Designing an antibody Fv against an XRE-family helix-turn-helix domain

The target, from a DNA-binding transcriptional regulator of Eubacteriales: MNNFYDNVGARIRDLRETNRYTREQLSELAEISPKFLYEIETGKKGFSADTLYRIAKSLAVSSEYILSGNNQYIYDGKVINTLNLFNNSQVVKIEELLKLIYEIII

The starting Fv: VH: EVQLVESGGGLVQPGGSLRLSCAASGFTFSDHNMHWVRQAPGKGLEWVGWIYPGSGDTNYADSVKGRFTISADTSKNTAYLQMNSLRAEDTAVYYCARRPAFTPYEILPRPYLDYWGQGTLVTVSS VL: DIQMTQSPSSLSASVGDRVTITCRASQDVRVYLAWYQQKPGKAPKLLIYSASSLQSGVPSRFSGSGSGTDFTLTISSLQPEDFATYYCQQGFSSPWTFGQGTKVEIK

Co-folded model of the target and the binder:
């Protein structure tokens, strides 16, 4: 067991405050009650994937960032479709190549 | 086509109760906040509250909180407004209206009402 | 609560006129401002959402502009079917609030 909902709630609150939304404003944009948003932000209640989607859209962030704190780029399906042309052993080599390219560019 | 049909309005005494219905068709009912908005005779529009039928979550204007209850039956695609402890100032035409659902193509939240019912009149008088 | 104030409260105009209605919010509502048209005995009908986006099926003579606190609805060439009452509505903060309405009458 863990502090998963505590961490998720805190990220939602931090994002809300960064956007300068009151709880009444974010809850209205996300189509949830202010009471439910308070319970989410304080880790007192879990929430559905549907609720997560509406909060993420209202805050203009990915659902993955809210869930995990990872700030990753979201690529469209063209990139994913290209990667799916490779088998598993080829994908490992592609990953090594992309890491090397990243290290060179930085 | 999206349709919203209110029913249940009528004459009621102060302190009385009345239940309004909003029958919805032509869209996925559980995905949309359903709002109640009222308009007193000769006056402007006043927001009453909403329900999200998918979760049952609700929110209310302060003027009706504790007296009105919004509910929904997703098997009947119907939202309800239960009005208790009615007062003369509750006299109005009551509209139900739909908020657009989030879509993957929209960047901004859409806090507005794209379809409205025809309204049902509630008169509270002694 | 965010108060929405429309100007003017009423106006008289002829077919073909350019009509401008303003809406001022007491607080910043970002772009979360909608415009509705209401004819006597009818429900409101959405015209403009997100301050400036035209709802499907609404004639292009209607346009909206503004952000923050100051918003404008424009009818570029008034038609006979446009005589109605117009309301602005903010959806940024609970409770949602509407302007008091602007009645557009035939001259």
């Amino acid at each position: 067991m863990n502090n998963f909902y505590d961490n998720v709630g805190a990220r939602i609150r931090d994002l809300r405050e960064t956007n300068r939304y009151t709880r009444e404003q974010l809850s209205e944009l996300a189509e949830i009650s202010p009471k439910f948003l308070y319970e989410i932000e304080t880790g007192k209640k879990g929430f559905s994937a549907d609720t997560l989607y509406r909060i993420a859209k209202s805050l203009a962030v990915s659902s993955e960032y809210i869930l995990s704190g990872n700030n990753q780029y979201i690529y469209d399906g063209k990139v994913i479709n290209t990667l799916n042309l490779f088998n598993n052993s080829q994908v490992v080599k592609i990953e090594e190549l992309l890491k090397l390219i990243y290290e060179i560019i930085i | 086509e999206v349709q919203l049909v209110e029913s249940g309005g009528g004459l009621v005494q102060p302190g009385g109760s009345l239940r309004l219905s909003c029958a919805a068709s032509g869209f996925t009912f559980s995905d949309h906040n359903m709002h109640w908005v009222r308009q007193a005779p000769g006056k402007g529009l006043e927001w009453v509250g909403w329900i999200y039928p998918g979760s049952g979550d609700t929110n209310y204007a302060d003027s009706v909180k504790g007296r009105f209850t919004i509910s929904a039956d997703t098997s009947k695609n119907t939202a309800y407004l239960q009005m208790n402890s009615l007062r003369a100032e509750d006299t109005a035409v009551y509209y139900c209206a739909r908020r657009p659902a989030f879509t993957p193509y929209e960047i901004l939240p859409r806090p507005y009402l794209d379809y409205w019912g025809q309204g049902t009149l509630v008169t509270v008088s002694s | 609560d965010i108060q929405m104030t429309q100007s003017p409260s009423s106006l008289s105009a002829s077919v073909g006129d350019r009509v401008t209605i303003t809406c001022r919010a007491s607080q910043d509502v970002r772009v979360y401002l909608a415009w509705y048209q209401q004819k006597p005995g009818k429900a409101p009908k959405l015209l403009i959402y997100s301050a400036s986006s035209l709802q499907s099926g609404v004639p292009s003579r209607f346009s909206g502009s503004g952000s923050g606190t100051d918003f404008t609805l424009t009818i570029s060439s008034l038609q006979p079917e446009d005589f109605a009452t117009y309301y602005c509505q903010q959806g940024f903060s609970s409770p949602w609030t509407f302007g008091q309405g602007t009645k557009v009458e035939i001259k």

Numbering runs sequentially along each chain, without an antibody scheme. Binder residues are marked heavy or light, and unmarked residues belong to the target.

The site includes an acidic stretch from E24 to E31 and a helix bearing D50, Y53, R54 and K57. At the start, heavy R99 forms a salt bridge with E31, while heavy W50 and light W96 hydrogen-bond to E28. Heavy Y52 reaches D50 and R54, heavy F102 lies among A30, E31, Y53, R54 and K57, and light F92 covers Y21, Q25 and L29.

All structures and outcomes here are computed, so every statement about binding is a prediction, not a measurement. Each variant is built on and compared with the working design, the best so far.

1. What do heavy Y52F, R99H and F102S do together? The variant is predicted to bind far more weakly. It has no reliable modelled placement, so the cause is an inference: the substitutions remove the hydroxyl that bonds to D50, the arginine that pairs with E31 and the ring that spans the site.

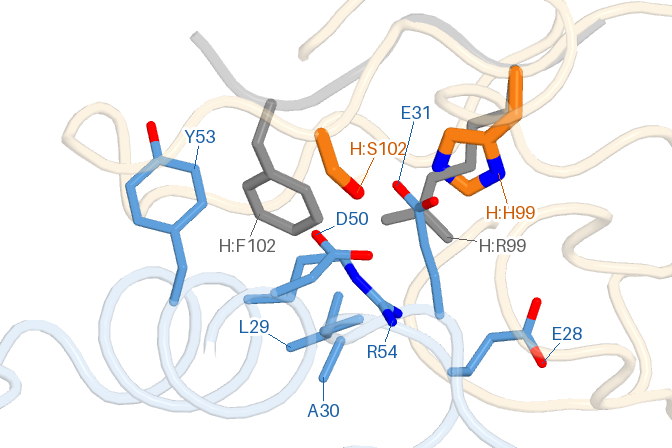
Heavy F102S and R99H are laid onto the earlier pose near E31, Y53 and R54, with old side chains gray, new ones orange and target residues blue. Only one of the repeated predictions is pictured each time, with dashes for its possible hydrogen bonds; a bond that most other predictions lack is treated as absent in the text.

2. How do heavy R99Y, F102D and P111I fare? Predicted binding is much weaker, and the pose is uncertain. Tyrosine cannot replace the salt bridge to E31, and aspartate may repel that glutamate where a ring used to rest. Heavy P111 only grazes L29, and its part is unclear.

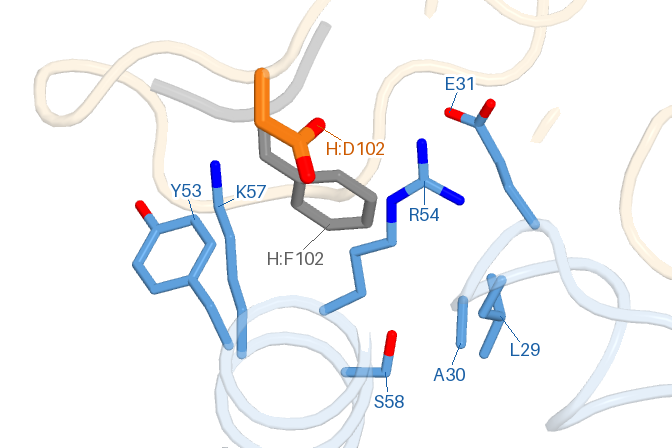
Heavy F102D is shown with A30, E31, Y53, R54 and K57.

3. What follows from heavy R99K, heavy E106D and light W96K? This variant is predicted to bind more tightly and becomes the working design. In CDR-L3, light K96 trades a hydrogen bond to E28 for salt bridges with E28 and E31, a plausible gain on an acidic surface. Heavy K99 still touches E31 but lacks arginine's salt bridge and backbone bonds, and heavy D106 keeps the main-chain bond to K57. Elsewhere, heavy N33 gains hydrogen bonds to E31 and R54, light S94 bonds to the E24 backbone, and heavy W50 loses its bond to E28.

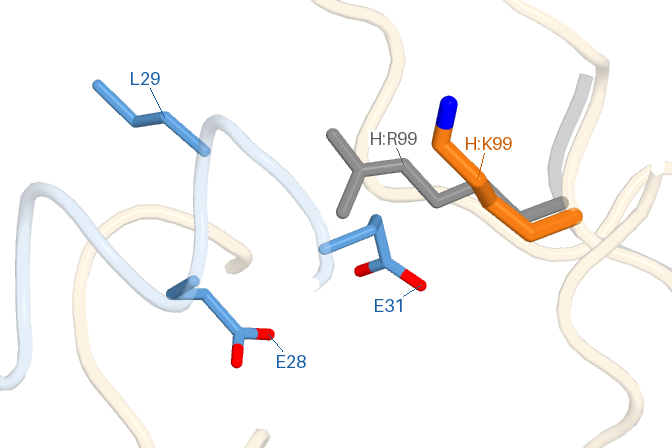
Heavy R99K is shown beside E28, L29 and E31.

4. What if heavy K99R and light K96W restore the original pair? The Fv is predicted to bind more weakly. Arginine regains its bonds to the E28 and L29 backbone and pairs with E28 and E31, but the light-chain salt bridges go, as do the new bonds from heavy N33. Since heavy D106 stays, it seems unable to explain the previous gain alone.

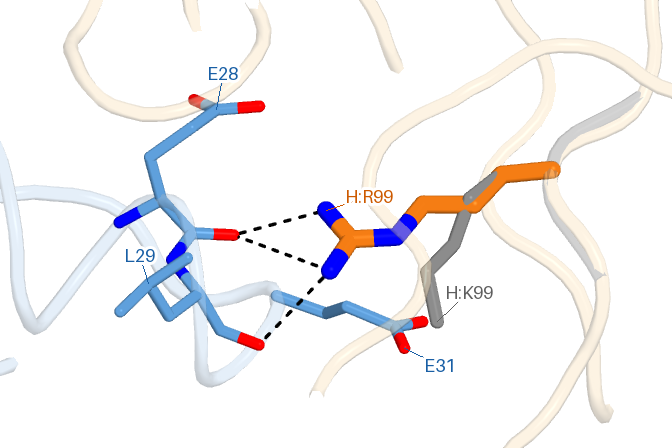
Heavy K99R is shown near E28, L29 and E31, with the old binder laid onto the new pose.

5. And heavy K99R and light K96W combined with heavy I107S? Again, predicted binding is weaker. The salt bridges from light K96 disappear, and serine gives up a faint contact with K57. The shared reversal is the likelier cause, though the serine's effect is not isolated.

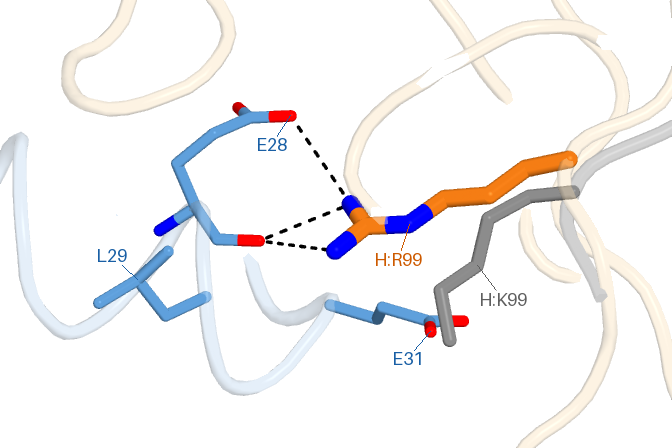
Heavy K99R appears with E28, L29 and E31.

6. How does CDR-L3 respond to light F92Y, S93R and K96R? The variant is predicted to bind far more weakly, with no dependable pose. A hydroxyl joins the ring that covered Y21, Q25 and L29, and bulky arginines enter near E28. Crowding is possible, and extra positive charge is evidently no guarantee on this acidic stretch.

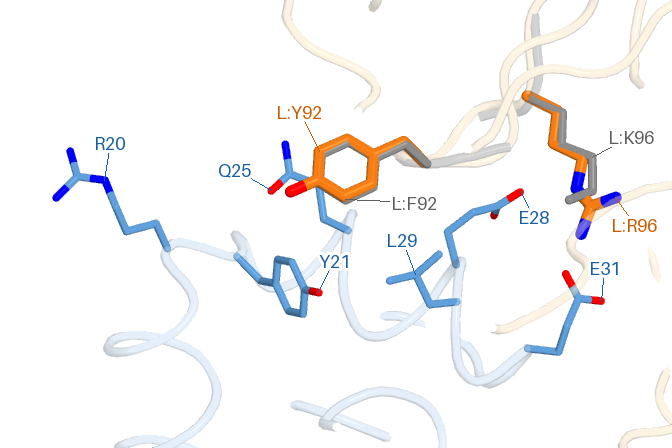
Light F92Y and K96R are laid onto the earlier pose near Y21, Q25, E28, L29 and E31.

7. What comes of heavy Y52M, I107V and P111V? Much weaker binding is predicted. In CDR-H2, methionine still meets R54 but loses tyrosine's hydrogen bonds to D50 and R54, which may be the main cost. Heavy V111 settles against L29, but heavy V107 makes no lasting contact, and light R30 lets go of N19 and Y21.

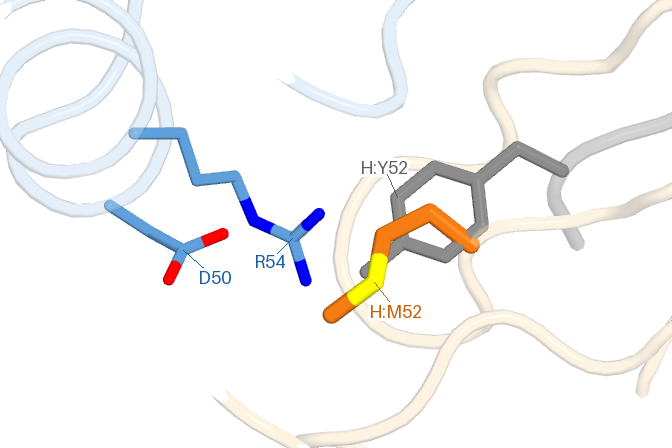
Heavy Y52M is shown with D50 and R54.

8. What about heavy N33A with heavy P111R? The pair is predicted to bind far more weakly, and no trustworthy pose emerges. Alanine cannot make asparagine's side-chain hydrogen bonds around E31 and R54. Replacing a proline that only brushes E28 and L29 might also reshape CDR-H3.

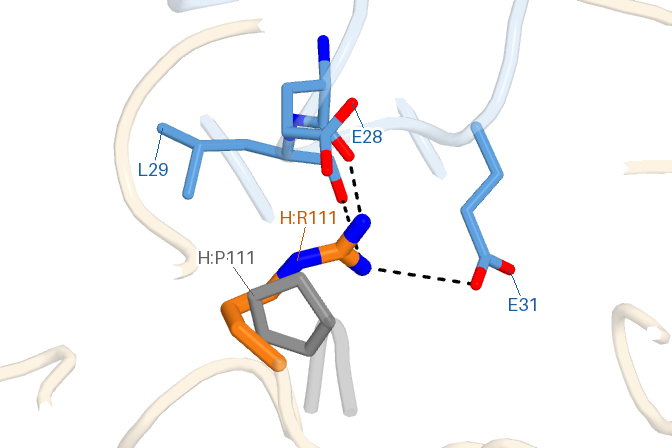
Heavy P111R is shown near E28, L29 and E31.

9. Where do heavy K99R and D106Y lead? The result is predicted to bind more tightly, and both substitutions enter the working design. Arginine recovers the E31 salt bridge and the bonds to the E28 and L29 backbone, though heavy N33 loses its bonds to R54 and the E31 backbone. Heavy Y106 keeps the main-chain bond to K57. Light K96 remains this time, suggesting that its removal hurt variants 4 and 5, although the tyrosine may also contribute here.

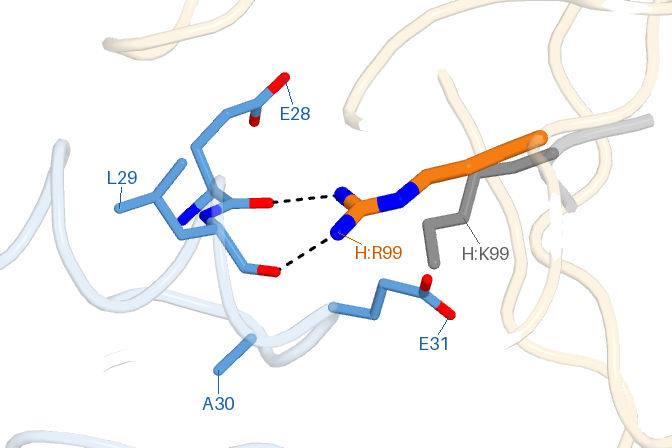
Heavy K99R is shown with E28, L29, A30 and E31.

10. What happens with heavy Y52R, heavy T103S and light Y32W? Tighter binding is predicted, and all three are carried forward. Heavy R52 replaces a hydrogen bond to D50 with salt bridges to E31 and D50, which may outweigh its closeness to the positive R54. Heavy S103 retains the main-chain bond to K57, and light W32 rests on L29 as tyrosine did. Arginine changes the contacts most, but no variant tests it alone.

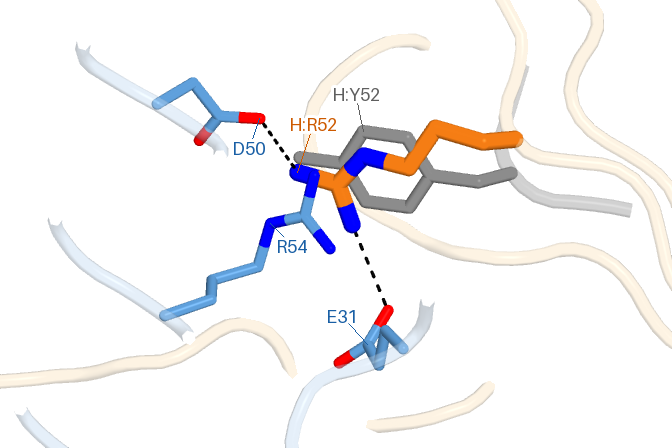
Heavy Y52R is shown among E31, D50 and R54.

11. How do heavy F102I and P111L compare with the working design? They are predicted to make it bind more weakly. Isoleucine touches the same residues as phenylalanine, and leucine leans on L29, so these contacts do not explain the loss. Nearby, heavy W50 and N59 gain bonds to E28, while the hold on S33 loosens and light F92 leaves L29.

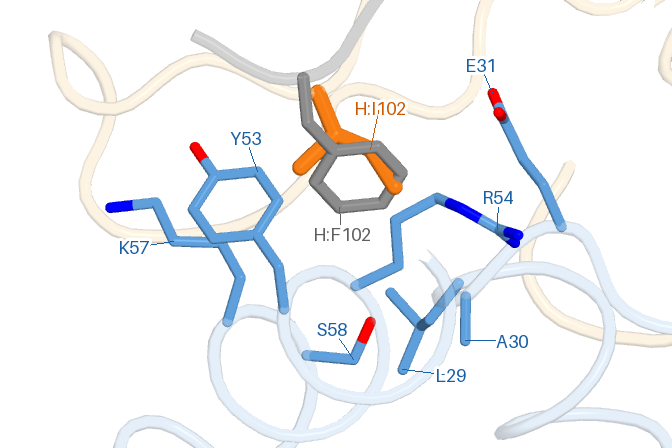
Heavy F102I is shown with A30, E31, Y53, R54 and K57.

12. What is the effect of heavy F102Y, heavy P111D and light G91S? Predicted binding is far weaker, and the pose is unresolved. Aspartate brings negative charge near E28, and the added hydroxyl may fit poorly where heavy F102 sat. Light G91, which skims E28 and L29, may also have little room to grow.

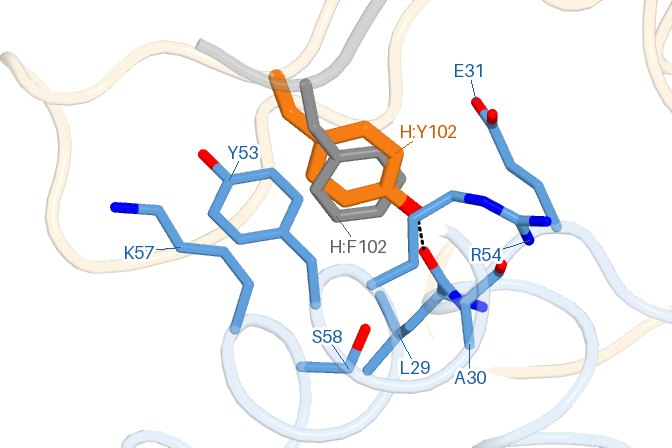
Heavy F102Y appears among A30, E31, Y53, R54 and K57.

13. What do heavy N33D, heavy N59T and light F92T bring? The variant is predicted to bind much more weakly. Heavy D33 puts a like charge beside E31, light T92 loses the ring's packing against Y21, Q25 and L29, and heavy T59 drops a marginal contact with P34. The pose shifts, and heavy W50 leaves E31, I32 and S33. Repulsion and lost packing probably both matter.

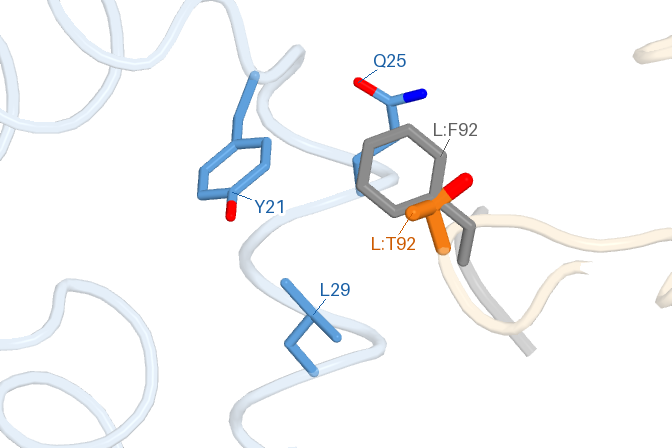
Light F92T is shown with Y21, Q25 and L29.

14. How does the Fv take heavy N33H, W50N and S103M? It is predicted to bind far more weakly. Histidine still meets E31, but heavy N50 no longer covers E31, I32 and S33, and heavy M103 loses the main-chain bond to K57. Heavy D57 also loses its hydrogen bonds to S33, perhaps because the tryptophan helped seat that target loop.

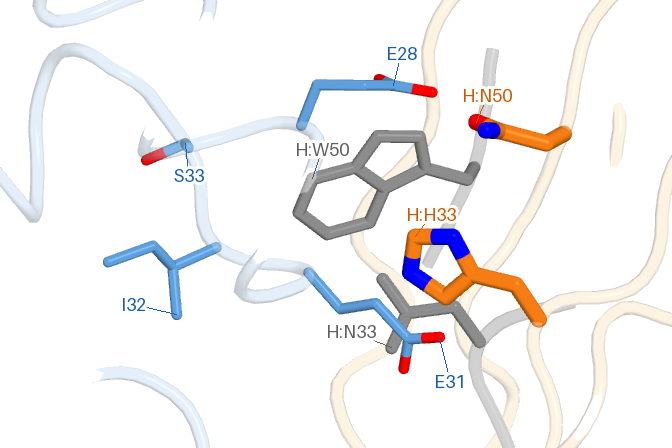
Heavy W50N and N33H are shown near E28, E31, I32 and S33.

15. What results from heavy S103T, heavy P109I and light G91A? Much weaker binding is predicted, though the local contacts hardly explain it. Threonine keeps the bond to K57, isoleucine adds K57 to proline's contacts with L29 and S58, and alanine still only skims E28 and L29. Heavy D57 does lose its hydrogen bonds to S33, so replacing proline or glycine may alter how the loops sit.

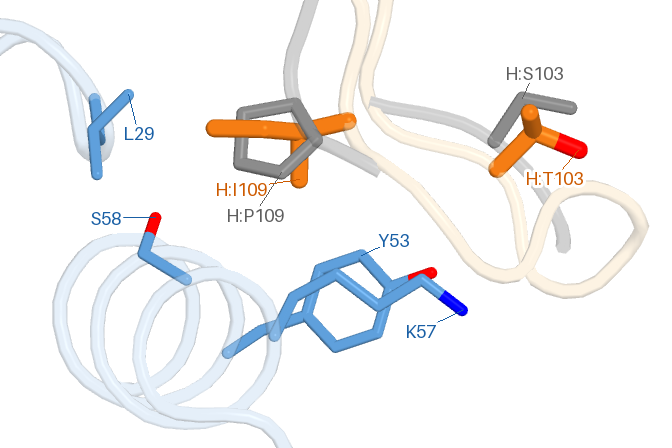
Heavy P109I and S103T are shown with L29, Y53, K57 and S58.

The best design is variant 10, which is predicted to bind far more tightly than the start and has a confidently modelled interface. It carries heavy Y52R, T103S and E106Y with light Y32W and W96K.

Its sequence: VH: EVQLVESGGGLVQPGGSLRLSCAASGFTFSDHNMHWVRQAPGKGLEWVGWIRPGSGDTNYADSVKGRFTISADTSKNTAYLQMNSLRAEDTAVYYCARRPAFSPYYILPRPYLDYWGQGTLVTVSS VL: DIQMTQSPSSLSASVGDRVTITCRASQDVRVWLAWYQQKPGKAPKLLIYSASSLQSGVPSRFSGSGSGTDFTLTISSLQPEDFATYYCQQGFSSPKTFGQGTKVEIK

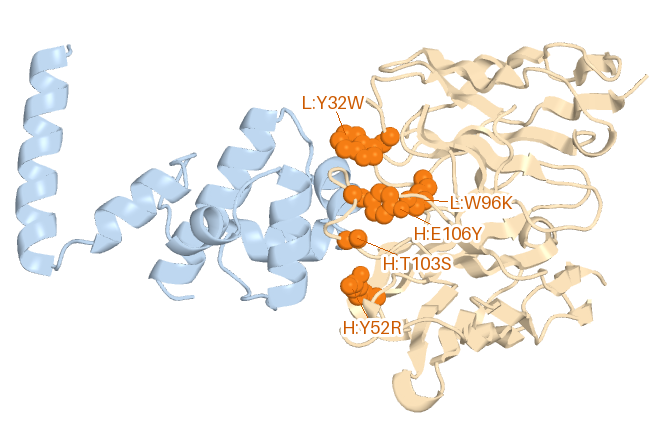
The final complex shows the target in pale blue, the binder in pale orange and the side chains that differ from the start as orange spheres.

Against this target, the predictions favor well-placed positive charges: light K96 at E28, heavy R99 at E31 and the neighboring backbone, and heavy R52 between E31 and D50. Around them they favor aromatic packing, with heavy F102 between A30 and the Y53 helix, heavy W50 over E31 to S33, and light F92 and W32 at L29. Polar heavy N33 and D57 hold E31 and S33, respectively. Heavy positions 103 and 106 bond to K57 through the main chain, so their side-chain needs are less clear.

The predictions argue against placing acidic residues near E28 or E31, shrinking the aromatic contacts, or replacing heavy P109, heavy P111 or light G91. Because every variant combines substitutions, these preferences are inferences from the overall pattern.